Side-chain requirements for a nanobody against a Lightbulbvirus DUF7666 domain-containing protein

The site considered here, on a DUF7666 domain-containing protein from Lightbulbvirus, poses a problem of mixed chemistry. Built largely from loops, it sets aromatic rings among carboxylates and asparagine amides. A binder must cover the nonpolar surface while compensating the polar groups for the water they lose.

Target sequence: MKVGYKSTSIEGKCLKNTYEVGKEYIVDKKEVIREISTLGASPVEDKSLRVHSEEVIHYCDNFSDCQNWAKPKYHTRFFEIQVLGRFKNELTKSGTTHIKILKELSESDIKSLKEKALENAVDTILGLKKLRKLQKAFPNLIVGGSISLFLQGVKLGRLTARDRDPSDFDLISPYWINLEDVGAELLDSKNSGNSFNETYTYEGIKLDLAISNTSKFSIVEHNGHKYKVNSIFEILGHKISYATQKNGHKHRKDIMEIIGIKTENK

Starting nanobody sequence: EVQLVESGGGVVQPGGSLRLSCAASGFTFSDFSMAWYRQAAGIERELIASIRKSGRTNYVDSVKGRFTISRDNSENTMYLQMNSLRAEDTGLYYCARYDSSKGGKEYWGQGTLVTVSS

Modelled complex:
Amino acid sequence: MKVGYKSTSIEGKCLKNTYEVGKEYIVDKKEVIREISTLGASPVEDKSLRVHSEEVIHYCDNFSDCQNWAKPKYHTRFFEIQVLGRFKNELTKSGTTHIKILKELSESDIKSLKEKALENAVDTILGLKKLRKLQKAFPNLIVGGSISLFLQGVKLGRLTARDRDPSDFDLISPYWINLEDVGAELLDSKNSGNSFNETYTYEGIKLDLAISNTSKFSIVEHNGHKYKVNSIFEILGHKISYATQKNGHKHRKDIMEIIGIKTENK
Amino acid sequence: EVQLVESGGGVVQPGGSLRLSCAASGFTFSDFSMAWYRQAAGIERELIASIRKSGRTNYVDSVKGRFTISRDNSENTMYLQMNSLRAEDTGLYYCARYDSSKGGKEYWGQGTLVTVSS
């Protein structure tokens, strides 16, 4: 089911329509109505649609974009909608030929959406989508360090104070792998004793790869995604201690503020 | 069929030198990064040197400055030049090919024995 968000005035109006829960709305073009009737209520992407035109009913894929488009004078009510027709997604606004109004968002619903968006923003700042891409390409890859602790439920307060740049991944592989194969750029090799280590940059994130066949791992779930992480009960902090001492302190403050604000509002 | 055959192992005195070779067949050698691993008695196999298809190399500290990994793409052969050998360099030396198309799977040779003893 494809879901989006829409704002209206206090009267429920936006452009030509007055929106009510449970009702469906179709663009008033004979051809589009006919296509919807023959295809049924199935969303289909159509890049030929003109989002800034009368061909479509406007909506947002994300609530934050919907809220940003709303003006205090003209858009005071928010709805969850189902996309049922042809659609085109643009950066902050989208259009479709057919929607159903699922429910009006309460203050509690809006608060929950804002909290989820903040959690997703933290995951984005930590680069967790990029980590998932790496672990999909290299299934034996383990994440260690501060990200491993975060994914296992340790609060980032200690990790974001002064000891860890959130744009760093500490990675462990039982076998040598070449991260250049997924577009990482090899920066350096900083080995110690028989430790085999490589440093990369990957989509704006610094990667520290260690080759070790003795590391233990757990599989954890965070926000509906699974990650292979270094076990929290191994002697904690080997890589975290070194990484937290070597990294700049200035970027960690932003993570602390985000997490602290979220924790205080409970 | 991917085949990797190590050769050049033997018995040598401390301070001596050996050159190991890894003959590769069954694949386009120049498309792959390669590595040398070492296994001493009672120890897990350890990565000691790698060479990328670009020619860029990496070494663990314990062999850096003494060992040189190289490749000759026209001969489908990787080499390990080992100088200033020490007793702790004794072990079975394996050639490995990295294969990113199979999720980072490595292919191994059978190994060649290096013994450093006085």

Residues are numbered sequentially along each chain, without an antibody numbering scheme. The 118-residue nanobody meets the target through its three complementarity-determining regions (CDRs) and part of its framework. Each round mutates the best design so far, the incumbent, and is judged against it. All structures and effects on binding are computed, and none is measured.

Round 1. The CDR2 mutation Tyr59→Ile in the binder is predicted to strengthen binding. Both residues hydrogen-bond to target Asn191 through the backbone, an interaction that needs no phenol ring. Elsewhere, binder Ser62 gains a backbone hydrogen bond with target Gly193, while binder Ser33 and Asn58 lose hydrogen bonds to target Asn178 and Ser189, respectively. This exchange does not clearly explain the gain. Ile59 is carried forward.

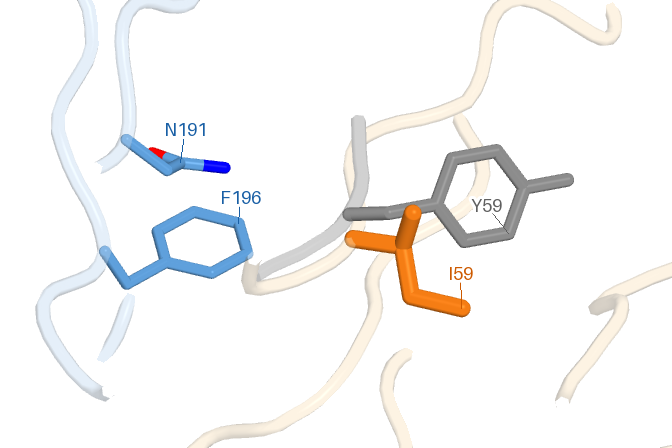
Tyr59→Ile, with the old side chain in gray, the new one in orange, and target Asn191 and Phe196 in blue. In every panel, a dashed line is a polar contact in that particular model; the description keeps to bonds found in a majority of the models.

Round 2. After Ser33→Met/Gly103→Pro, the binder is expected to show a large loss in affinity relative to the incumbent. Ser33, in CDR1, rests against target Trp176, and Gly103, in CDR3, only grazes target Ala137, Phe138 and Pro139. The variant cannot be placed reliably on the target. Methionine may crowd the tryptophan, or proline may restrict the loop, but their effects are not separable here. Neither is kept.

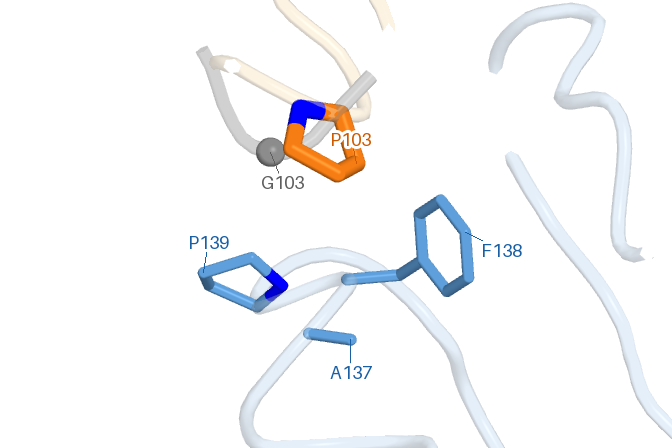
Gly103→Pro, with the variant laid onto the earlier design's pose beside target Ala137, Phe138 and Pro139.

Round 3. For Ser50→Trp/Gly103→Ala, the model expects binding to fall sharply. Ser50, in CDR2, also lies against target Trp176, and again no dependable complex emerges. An indole at this contact seems a likelier obstacle than a methyl group at the peripheral position 103, although the pair alone cannot establish that. The incumbent stands.

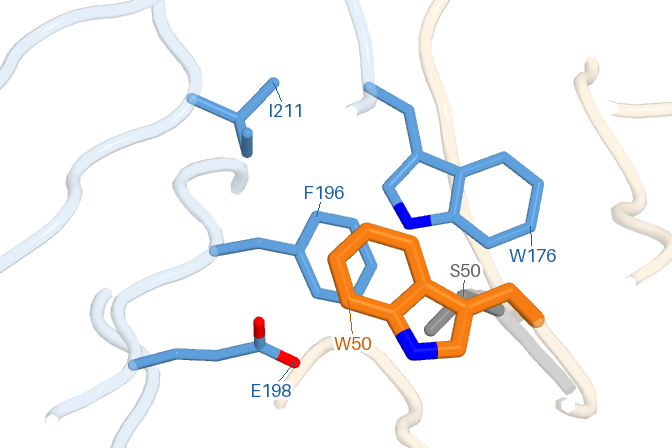
Ser50→Trp, shown with target Trp176, Phe196, Glu198 and Ile211.

Round 4. The Ser100→Ile variant is computed to bind the target more tightly than the incumbent. This CDR3 serine contacts and hydrogen-bonds to target Asp181, whereas isoleucine lies against target Ala137, Phe138 and Val182. Covering that nonpolar patch plausibly more than repays the lost hydrogen bond. Ile100 is adopted.

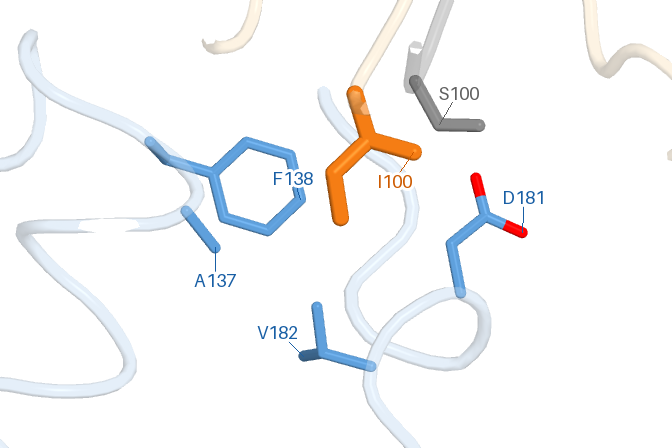
Ser100→Ile, shown with target Ala137, Phe138, Asp181 and Val182.

Round 5. The double mutation Ser54→Asp/Ile100→Val strengthens predicted binding. Position 54, in CDR2, makes no lasting target contact as either residue. The shorter Val100 retains target Phe138 and touches Asp181 in place of Ala137 and Val182. Binder Arg56 trades its contact with target Leu186 for a salt bridge to Glu180, and binder Glu44 and Asn58 come against target Thr214 and Ser189, respectively. The new ion pair may contribute, but neither mutation can be credited alone. Both enter the incumbent.

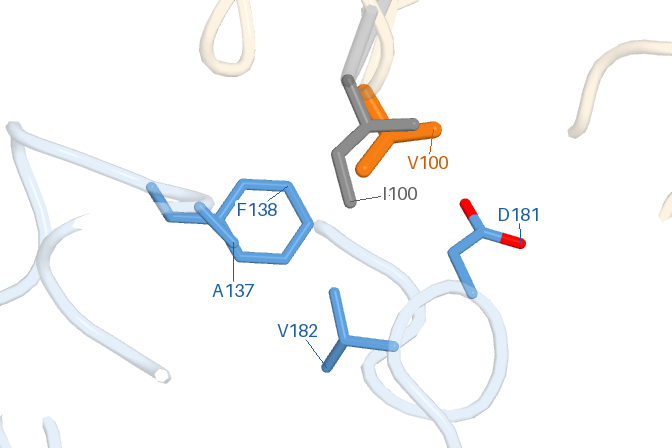
Ile100→Val, shown with target Ala137, Phe138, Asp181 and Val182.

Round 6. After Arg52→Tyr, modelled affinity drops far below the incumbent's. This CDR2 arginine lies against target Trp176 and Asn178, hydrogen-bonds to Asn178 and Tyr200, and forms salt bridges with Glu180 and Glu198. Tyrosine preserves the packing and reaches target Leu186, but replaces the polar network with a hydrogen bond to Glu198. A neutral phenol is probably a poor substitute for a cation between carboxylates. Arg52 stays.

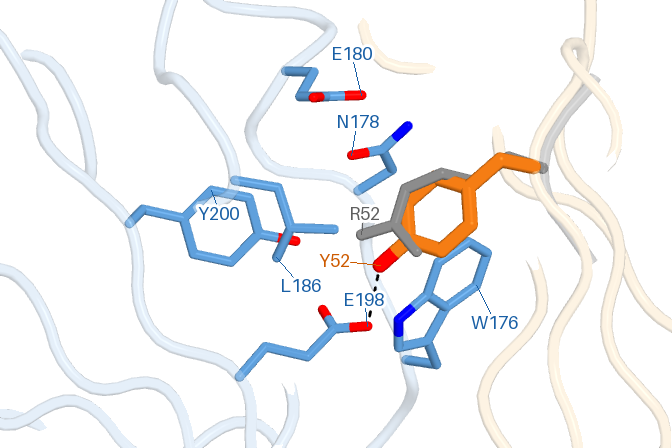
Arg52→Tyr, shown with target Trp176, Asn178, Glu180, Leu186, Glu198 and Tyr200.

Round 7. For Ser33→Trp, binding is expected to fall steeply. The serine sits against target Trp176, whereas the variant has no reliable bound arrangement. Limited room is a reasonable inference, and it also fits the methionine-containing variant of round 2. Ser33 is retained.

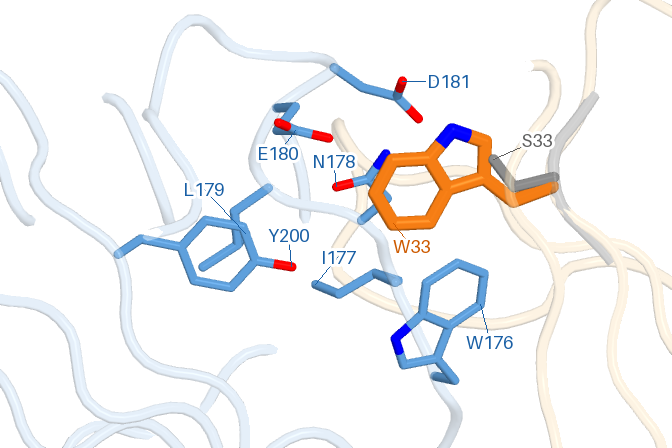
Ser33→Trp, with the variant laid onto the earlier design's pose near target Trp176, Asn178, Glu180 and Tyr200.

Round 8. The Ser50→Phe variant is predicted to bind far less tightly than the incumbent. Ser50 now touches both Trp176 and Phe196 of the target, and with phenylalanine the model settles on no convincing complex. Aromatic neighbours might seem to invite another ring, but serine apparently fills the space available. The mutation is discarded.

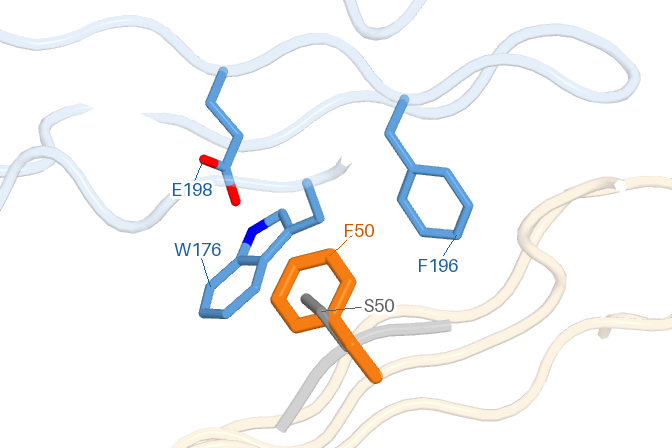
Ser50→Phe, shown with target Trp176, Phe196 and Glu198.

Round 9. The paired mutation Arg52→Tyr/Glu106→Trp greatly weakens computed binding. Tyr52 again forfeits the salt bridges, while Trp106, in CDR3, keeps the glutamate's contact with target Tyr175 and adds Trp176. Binder Ser33, Asn58 and Tyr98 gain hydrogen bonds, and binder Glu44, Leu47 and Ser50 lose some packing. Since Arg52→Tyr is heavily penalized alone, the added ring evidently fails to rescue it, and its own effect remains unknown. The incumbent is unchanged.

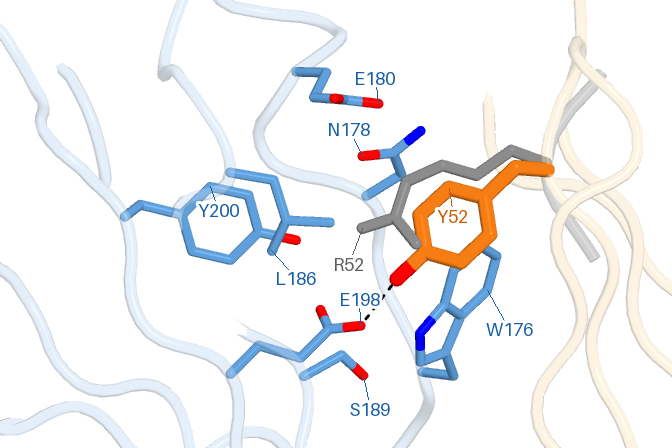
Arg52→Tyr, shown with target Trp176, Asn178, Glu180, Ser189 and Glu198.

Round 10. After Ser50→Trp, the binder shows a large predicted loss in affinity. Where serine fits against target Trp176 and Phe196, tryptophan yields no trustworthy placement. This mutation therefore suffices for a loss like that of round 3 without Gly103→Ala, and together with Ser50→Phe it suggests steric crowding. Ser50 remains.

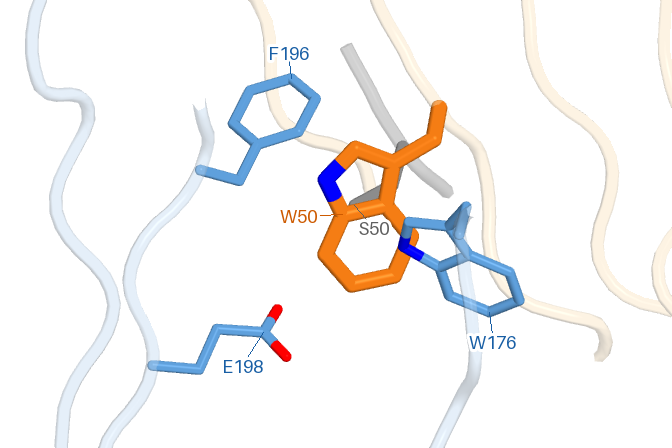
Ser50→Trp, shown with target Trp176, Phe196 and Glu198.

Round 11. For Arg52→Trp, the model expects much weaker binding. The indole contacts target Trp176, Asn178, Leu186 and Glu198 and still hydrogen-bonds to Asn178, but the salt bridges and the bond to Tyr200 disappear. Binder Ser33 gains a hydrogen bond, while binder Glu44, Ser50 and Tyr98 lose contacts. Broader packing at position 52 seems unable to replace charge pairing, and the variant is set aside.

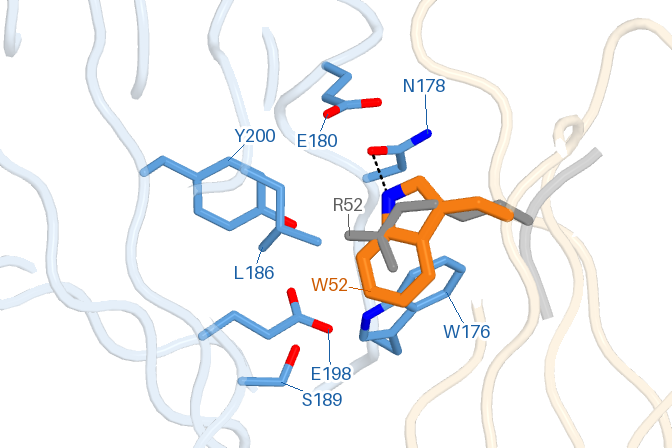
Arg52→Trp, shown with target Trp176, Asn178, Glu180, Leu186, Glu198 and Tyr200.

Round 12. The complex with the Arg52→Gln variant is modelled as far weaker than the incumbent's. Its geometry is too uncertain for contacts to be assigned. Glutamine can donate hydrogen bonds, but it is shorter than arginine and uncharged, so polarity alone appears insufficient for target Glu180 and Glu198. The incumbent is kept.

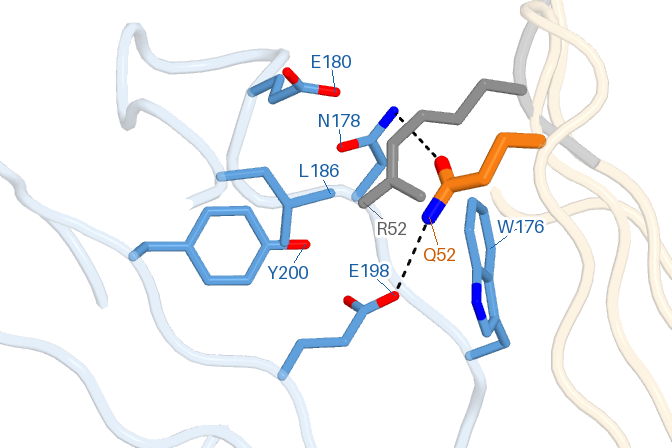
Arg52→Gln, shown with target Trp176, Asn178, Glu180, Glu198 and Tyr200.

Round 13. The CDR2 mutation Arg52→Leu severely weakens predicted binding. No well-defined complex results. Leucine can mimic part of arginine's hydrocarbon stem, but offers no polar partner to target Asn178, Glu180, Glu198 or Tyr200. Like the other replacements here it removes the positive charge, which is the simplest common explanation. It is not carried forward.

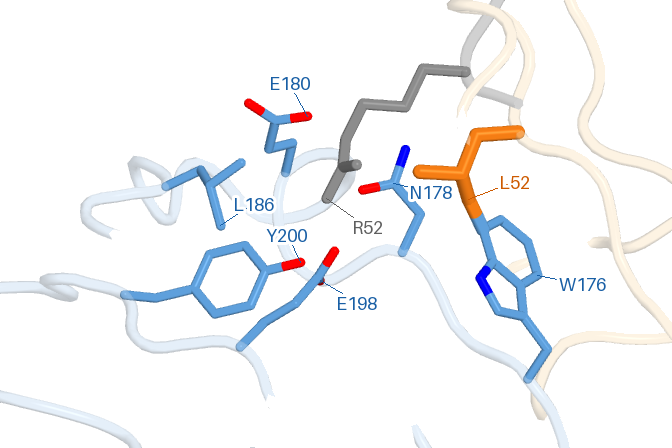
Arg52→Leu, shown with target Trp176, Asn178, Glu180, Leu186 and Glu198.

Round 14. After Gly103→Phe, the binder is expected to show about the same affinity as the incumbent. Glycine brushes target Ala137, Phe138, Pro139 and Tyr175, whereas phenylalanine settles against Pro139. This edge of the interface apparently accommodates a ring without rewarding it. Gly103 is retained.

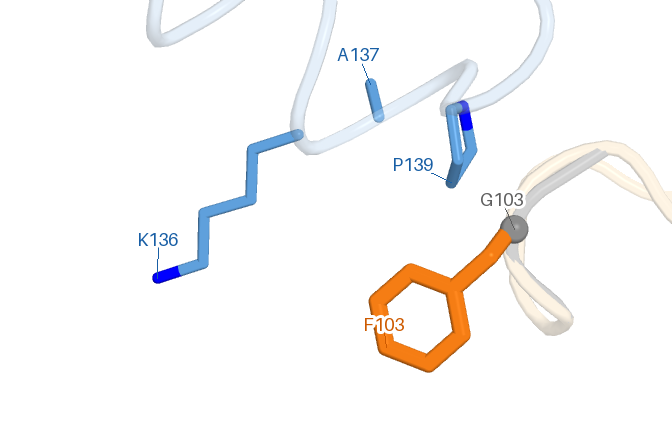
Gly103→Phe, shown with target Lys136, Ala137 and Pro139.

The best design of the series is that of round 5, which differs from the start by Ser54→Asp/Tyr59→Ile/Ser100→Val. Its predicted binding is far better than the starting nanobody's, and its interface is modelled with confidence.

Final sequence: EVQLVESGGGVVQPGGSLRLSCAASGFTFSDFSMAWYRQAAGIERELIASIRKDGRTNIVDSVKGRFTISRDNSENTMYLQMNSLRAEDTGLYYCARYDVSKGGKEYWGQGTLVTVSS

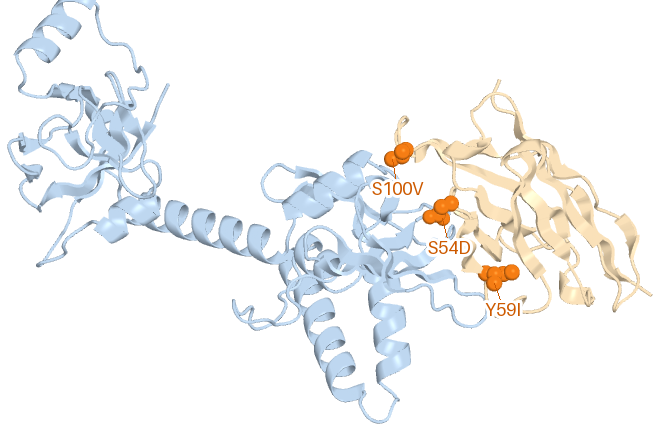
The whole final complex, with the target in pale blue, the binder in pale orange, and the side chains of binder Asp54, Ile59 and Val100 as orange spheres.

The predictions favor a binder that pairs with the target's carboxylates and fits closely around its aromatic residues. Binder position 52 calls for arginine, which bridges target Glu180 and Glu198, with binder Arg56 and Asn58 in support. Serine is favored at binder positions 33 and 50, beside target Trp176. At binder position 100, a branched nonpolar residue suits target Phe138, although valine outranks isoleucine only in a comparison that also introduces Asp54. Isoleucine is preferred to tyrosine at binder position 59, for reasons the contacts leave open.

The modelled interface also rests on positions that are not varied. Binder Tyr37, Leu47 and Tyr98 lie around target Trp176, and binder residues 60 to 62 follow the target loop from Asn191 to Phe196. The predictions argue against neutral replacements for binder Arg52 and against bulky residues at binder positions 33 and 50, while a ring at position 103 brings no clear benefit.